A phenylalanine on a strand of bacterial S-adenosylmethionine decarboxylase offers a broad, nonpolar face to a binding partner. That enzyme is our target, and we approach it with a 90-residue minibinder. The structures and the changes in binding you will meet all come from computation, and none has been measured.

Here is the target: MPVFDMGEEWVVDAFGCDPRLLRDTACLRSVAQTILREVSLHALDDGFWHTFPGEGGVTGLVPLQESHLALHTYPEHAVATFNLYCCRSGCAWDWSGGLKKALGATDVTVRRVERGRSPTARASRPDTKAGEAAREE

And here is the starting binder: MSDIEVKRGDFDLDNEYLATIMRKGDEVAVLIEFELELENGDIVSVTAIGIYNKKTKELEILSGNYALLTDEQREAIYKRMVELAEEFAQ

Modelled complex:
């Protein structure tokens, strides 16, 4: 399991975002491209994008070589969520500064998960982040 | 037909996942997300993305933090991704 020693995942929630930007798929694609460029990750293609109707948000899945970026927006709550999995450590992005600038976020919560540190793990149930994505159906 | 579906499911007794399934052309992407509790009590997010091709009928896992999973868990995730993609590709 050599890859597990080098990777990390960033779990990010941005609050107080501008709802108009959270419905703007072109803006969100540009934000995703900026994140990936600045952490030196290369997207395989433009990714998979869906804009929900009405007040719904956007879901983006951007496959990378051995990595991925996923994002979901909830304009009705002024929230954006991001998952960036990197196949190496050191893929830190200025999430707080970047999302405040790009999306008008007023508060950003950032968790970093290191990979390859535990030889054993037990699975647990999903938390509220995963449940929030399910509500956009 | 919508080009996205979001579903909740289970791998085993205590492993619920959330799946986001999207289509574009001949491809179907499956994102699976769930949490693991490590031996030290920490909760980590596990995400994985696979791409299914409608013409070849094969799914390729492109990325995911699989290092914490057993071979049985990895196979269960793969099988579930294929099932979700095949159902959505119709």
């Amino acid at each position: 399991m050599p890859v597990f020693d080098m990777g990390e995942e960033w779990v990010v929630d941005a609050f107080g975002c501008d709802p108009r930007l959270l419905r703007d798929t072109a803006c969100l694609r540009s934000v995703a491209q900026t994140i990936l460029r600045e952490v030196s990750l290369h997207a395989l293609d433009d990714g998979f994008w869906h804009t929900f109707p009405g007040e719904g948000g956007v879901t983006g899945l951007v496959p990378l070589q051995e990595s991925h970026l996923a994002l979901h927006t909830y304009p009705e709550h002024a929230v954006a969520t991001f998952n960036l999995y990197c196949c190496r450590s050191g893929c830190a992005w200025d999430w707080s500064g970047g999302l405040k600038k790009a999306l008008g976020a007023t508060d950003v919560t950032v968790r970093r998960v290191e990979r390859g540190r535990s030889p054993t793990a037990r699975a647990s149930r999903p938390d509220t982040k995963a449940g929030e994505a399910a509500r956009e159906e | 037909m919508s080009d996205i579906e979001v579903k909740r499911g289970d791998f085993d007794l205590d492993n619920e996942y959330l799946a986001t399934i999207m289509r574009k052309g001949d491809e179907v992407a499956v994102l699976i997300e769930f949490e693991l509790e490590l031996e030290n009590g920490d909760i980590v997010s596990v995400t994985a993305i696979g791409i299914y091709n409608k013409k070849t009928k094969e799914l390729e896992i492109l990325s995911g933090n699989y290092a914490l999973l057993t071979d049985e868990q990895r196979e269960a995730i793969y099988k579930r991704m294929v099932e979700l993609a095949e159902e959505f590709a119709q």

The phenylalanine is the target's F48, and the binder surrounds it with M22, K24, E27, A29 and I51. Further along, the binder's T47 hydrogen-bonds to the target's E9 and H68. Every mutation is made in the binder, and each mutant is compared with the parent sequence, our best design so far.

We begin with D14→H, which is predicted to bind about as well as the parent sequence. Neither side chain at this loop position keeps any contact with the target. The pose shifts, but we keep aspartate.

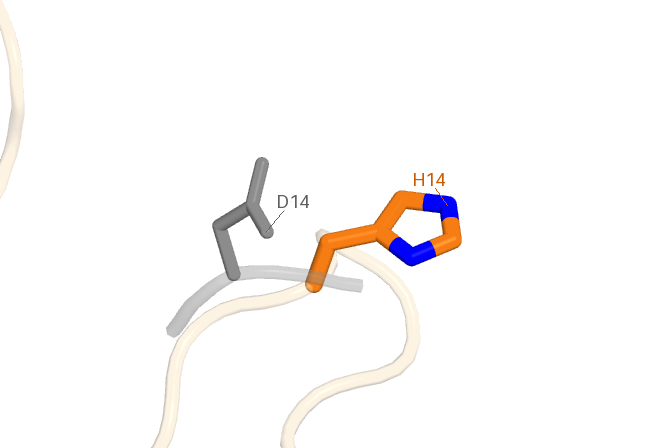
D14→H, with no target residue near enough to draw; close-ups show the old side chain in gray, the new in orange and target residues in blue. Only one of the repeated predictions is pictured each time, with dashes for its possible hydrogen bonds; only those that persist from model to model count as bonds in the text.

R8→W is expected to make little difference. Tryptophan brings a large ring to the first strand but, like arginine, finds no steady partner. Arginine stays.

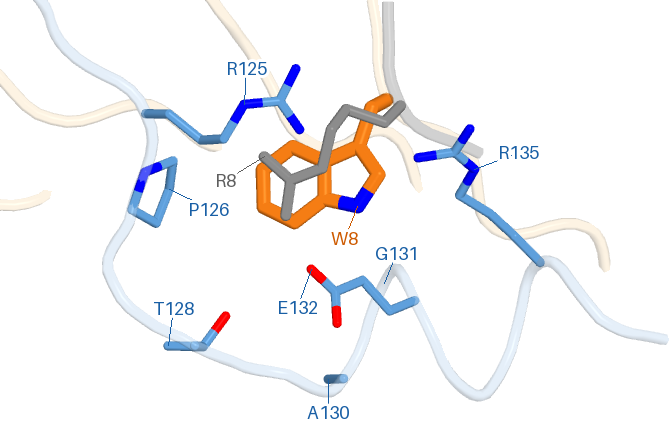
R8→W, with target residues including R125, P126 and E132.

With E16→D, predicted binding is essentially unchanged. This second-strand acid has no lasting target contact at either length, and although the pose moves, we retain glutamate.

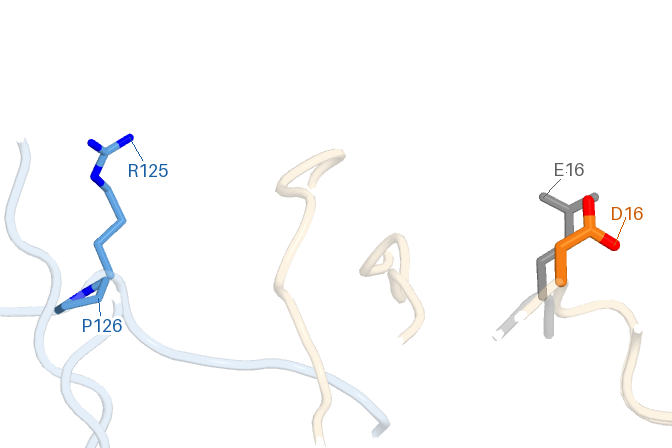
E16→D, with the target's R125 and P126.

V6→Y is expected neither to help nor to hurt. Valine, on the first strand, has no stable contact, whereas tyrosine lies against the target's F52 and hydrogen-bonds to its T59. Added contacts need not improve a prediction, and the parent sequence stands.

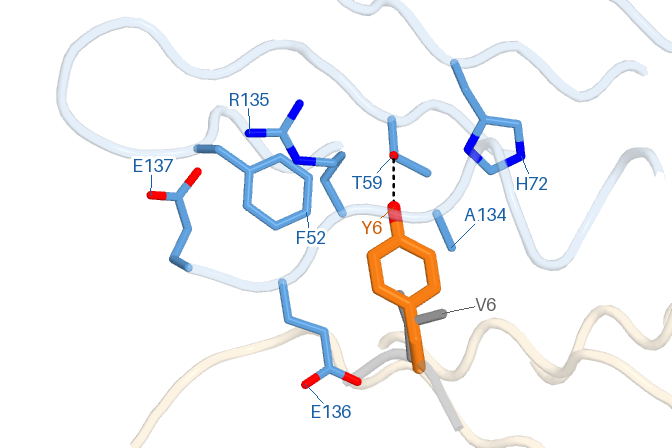
V6→Y, with target residues including F52, T59 and H72.

The mutant I51→F is predicted to bind worse. Isoleucine on the fourth strand rests against the target's F48. Phenylalanine touches both F48 and the target's P63, but the pose shifts, perhaps because the rigid ring is too bulky here. We keep isoleucine.

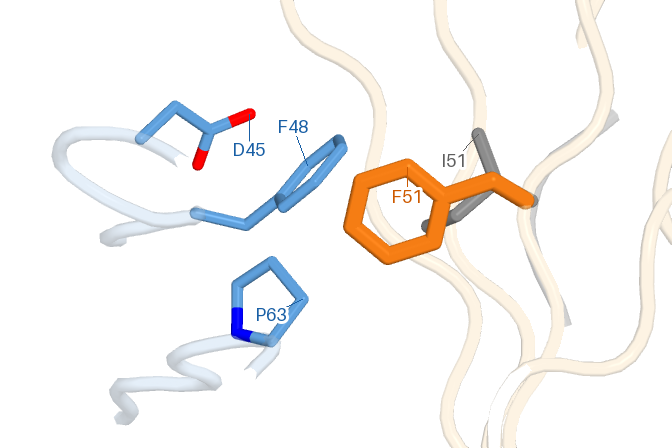
I51→F, with the target's D45, F48 and P63.

Together, M22→F, A29→Y and E39→L are expected to hurt badly. In the parent sequence, M22 on the second strand spreads across the target's F48, W49, H50, T59 and L61. A29 on the third strand sits against F48 too, while the loop residue E39 only grazes the target's T120. The mutant cannot be placed with confidence. Two new rings may overcrowd the patch, but no single mutation can be blamed, and all are dropped.

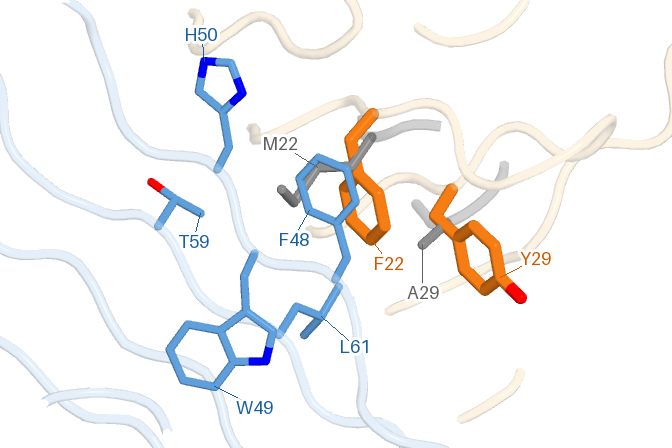
M22→F and A29→Y, with the target's F48, W49, H50, T59 and L61.

A48→I is predicted to bind better. Alanine on the binder's fourth strand has no steady contact, and isoleucine merely brushes the target's H68. Elsewhere, the backbones of the binder's I43 and N65 gain hydrogen bonds to the target's R111 and R115, and the binder's Y66 gains one to the target's E9. A branched side chain suits a strand and may steady this region. This mutant becomes the parent sequence.

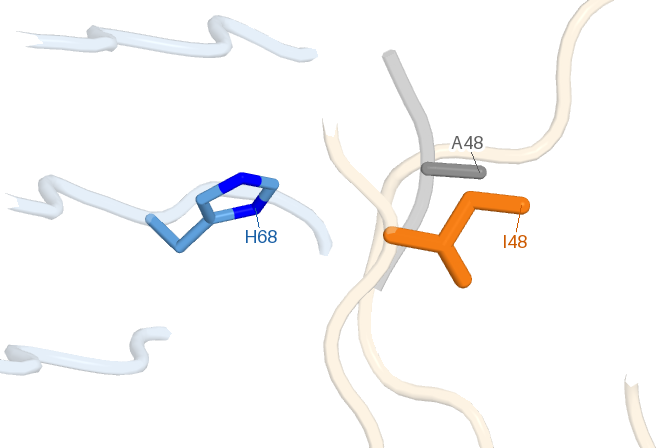
A48→I, with the target's H68.

I77→V is expected to hurt. Neither side chain on this helix contacts the target, yet the pose changes. Among other rearrangements, the binder's T47 exchanges its hydrogen bond to the target's H68 for simple packing, and the new link to the target's R115 disappears. The missing carbon may loosen the binder's own fold. Isoleucine remains.

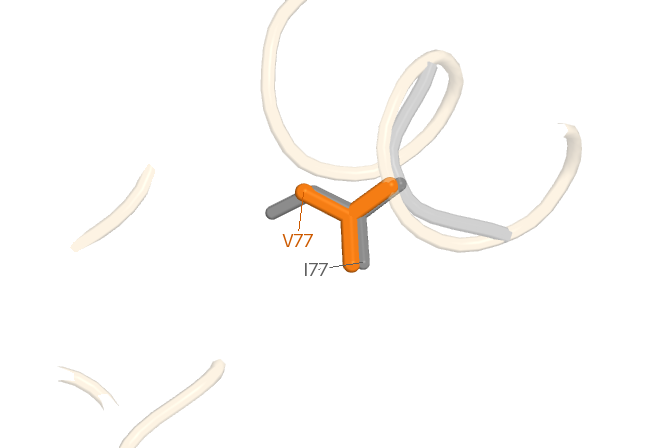
I77→V, with the old binder laid onto the new pose and no target residue near enough to draw.

Combining D42→E, T47→S and L68→I gives a mutant predicted to bind better. Aspartate in the loop has no steady partner, while the longer glutamate lies along the target's R111 and forms a salt bridge with it. Serine preserves threonine's hydrogen bonds to the target's E9 and H68. Isoleucine, in another loop, touches the target's R122, where leucine had no lasting contact. As the pose adjusts, the binder's V44 trades the target's V113 for V11. The salt bridge is a tempting explanation, but the mutations arrive together, and all enter the parent sequence.

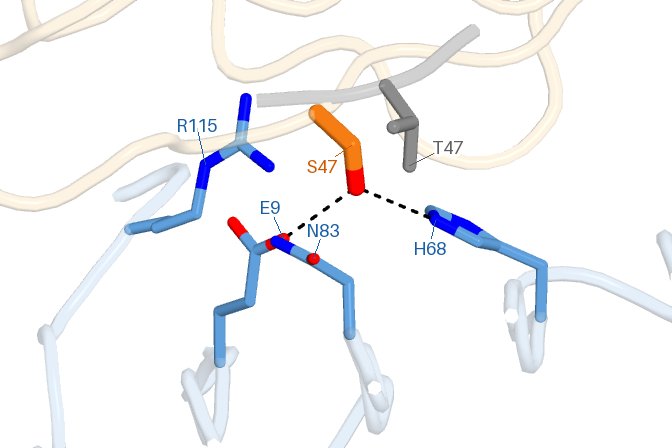
T47→S, with the target's E9, H68, N83 and R115.

For I4→M, E27→D and L38→M, the prediction is worse binding. On the strands, methionine keeps isoleucine's contacts with the target's H50, F52 and T59, and aspartate still touches the target's F48. Loop position 38 loses its faint touch on the target's V113. The shifted pose gains some hydrogen bonds, but the binder's L31, E33 and E42 lose contacts with the target's A70, H72 and R111, respectively. We cannot apportion the damage, and keep none of the mutations.

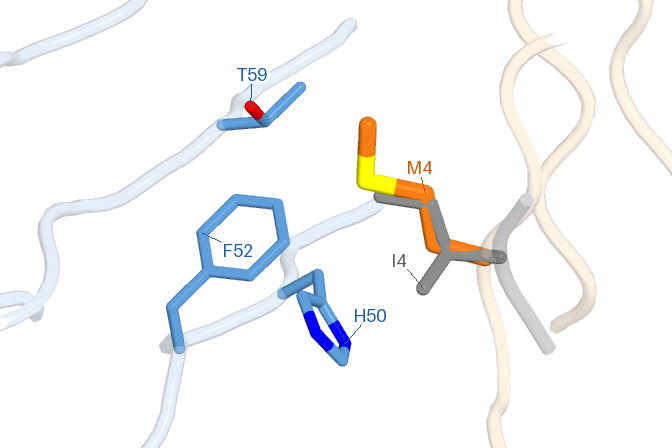
I4→M, with the target's H50, F52 and T59.

S47→T, S63→P and I68→L are jointly expected to hurt. Threonine retains the side-chain hydrogen bonds but loses the backbone bond to the target's E9. Proline on the fifth strand gives up serine's bond to the target's H68 and leans on the target's E66, while leucine meets the target's R115 instead of R122. The pose moves and the binder's E42 loses its salt bridge, which may contribute. The parent sequence holds.

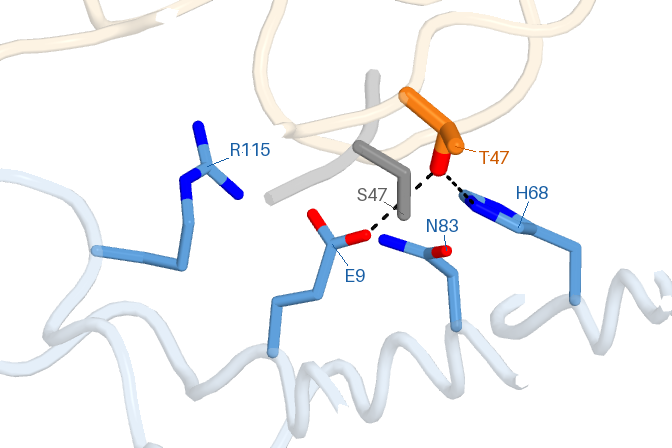
S47→T, with the target's E9, H68, N83 and R115.

E39→G is predicted to bind worse. Glutamate has no steady contact here, and glycine only skims the target's R117. In the altered pose, the binder's E42 stops lying against the target's R111, and the binder's V44 slips from the target's V11 to V113. Glycine may make this loop too flexible, so glutamate stays.

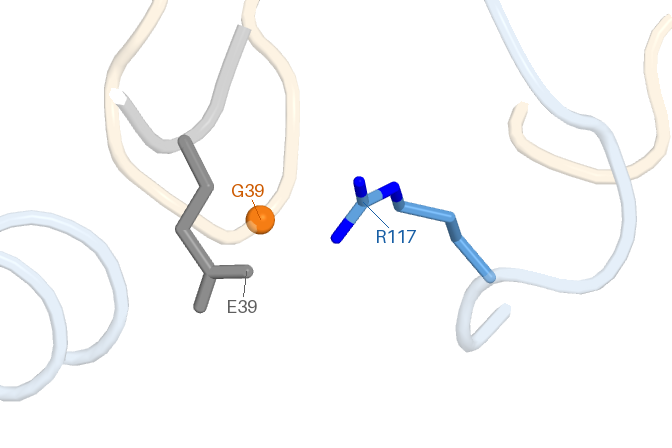
E39→G, with the old binder laid onto the new pose and the target's R117.

With E42→Y, the mutant is predicted to bind far worse. Glutamate's salt bridge and packing with the target's R111 both vanish, and uncharged tyrosine finds no replacement. The pose shifts, also costing contacts with the target's V11, A70 and H72. This single mutation suggests that the charge pair helps anchor the binder, and we retain glutamate.

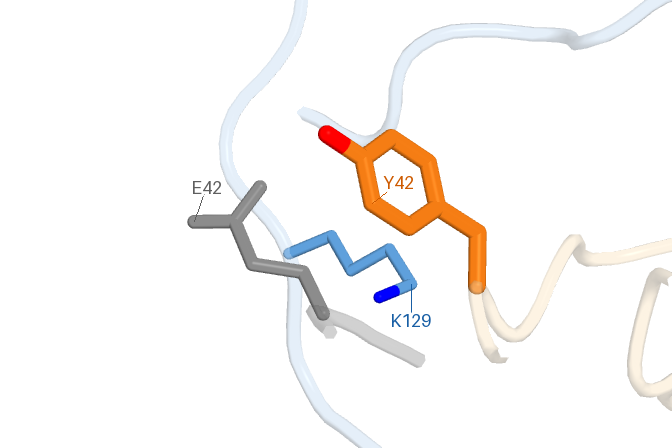
E42→Y, with the old binder laid onto the new pose and the target's K129.

L36→E is expected to help. Neither residue at this loop position holds a target contact, so the cause is uncertain, although an acid might suit the target's arginine-rich tail. In the new pose, the binder's L62 meets the target's P2, and the binder's S63 leaves the target's Y85 and hydrogen-bonds to the backbone of its E66 and S67. This is our new parent sequence.

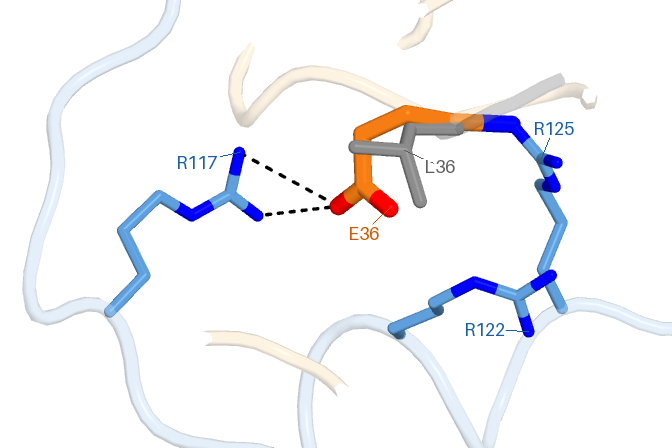
L36→E, with the target's R117, R122 and R125.

Next door, E35→K leaves predicted binding about the same. The charge reverses and the pose moves, but neither side chain engages the target steadily. We keep glutamate.

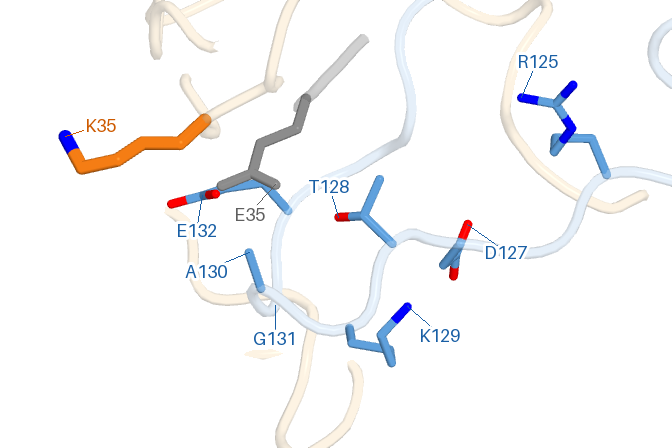
E35→K, with target residues including R125, D127 and K129.

E35→D is expected to have little effect. The shorter acid also lacks a partner, and the shifted pose loses the contact between the binder's L62 and the target's P2. Position 35 appears tolerant of either charge, and stays as it is.

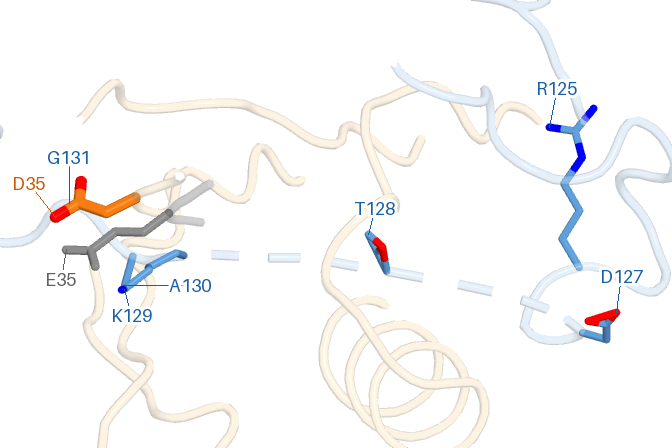
E35→D, with target residues including R125, D127 and K129.

The mutant carrying F11→Y, I49→M and S63→P is predicted to bind much like the parent sequence. Tyrosine, in a loop, grazes the target's R125, where phenylalanine had no steady contact. Methionine on the fourth strand extends isoleucine's contacts with the target's L61 and H68 to its V62 and P63. Proline forfeits serine's bonds to the backbone of the target's E66 and S67, but still touches both, reaches its Y85 and bonds to its H68 through the backbone. The pose shifts, and gains may offset losses, so proline is not always costly in combination. None of these is kept.

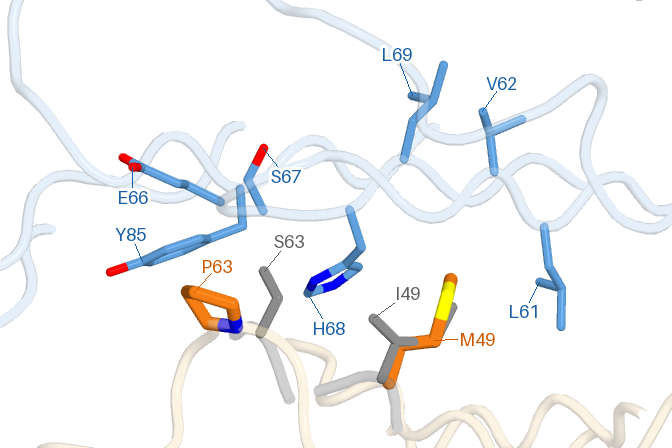
S63→P and I49→M, with target residues including L61, V62, E66, S67, H68 and Y85.

The best design therefore carries L36→E, D42→E, T47→S, A48→I and L68→I. It is predicted to bind far better than the starting binder, with a confidently modelled interface.

Its sequence is: MSDIEVKRGDFDLDNEYLATIMRKGDEVAVLIEFEEELENGEIVSVSIIGIYNKKTKELEILSGNYAILTDEQREAIYKRMVELAEEFAQ

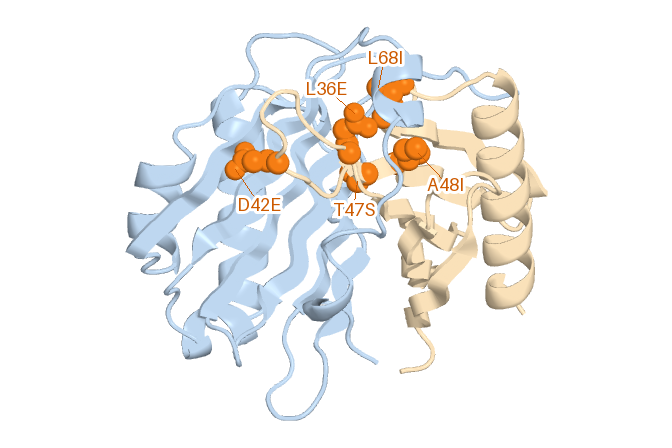
The final complex, with the target in pale blue, the binder in pale orange and the side chains that differ from the start as orange spheres.

So what does this target want? Around its F48, H50 and L61, the predictions favor modest nonpolar side chains, as in the binder's I4, M22, A29, L31, I49 and I51, with the binder's K24 pairing with the target's D45 and D46 alongside. They favor hydroxyls at binder positions 47 and 63, bonding to the target's E9, H68 and nearby backbone, and above all a glutamate at 42 facing the target's R111. With little or no direct contact, they also prefer isoleucine at binder positions 48 and 77 and glutamate at 36. They disfavor extra aromatic bulk against the target's F48, glycine at binder position 39, and tyrosine in place of the acid that reaches the target's R111.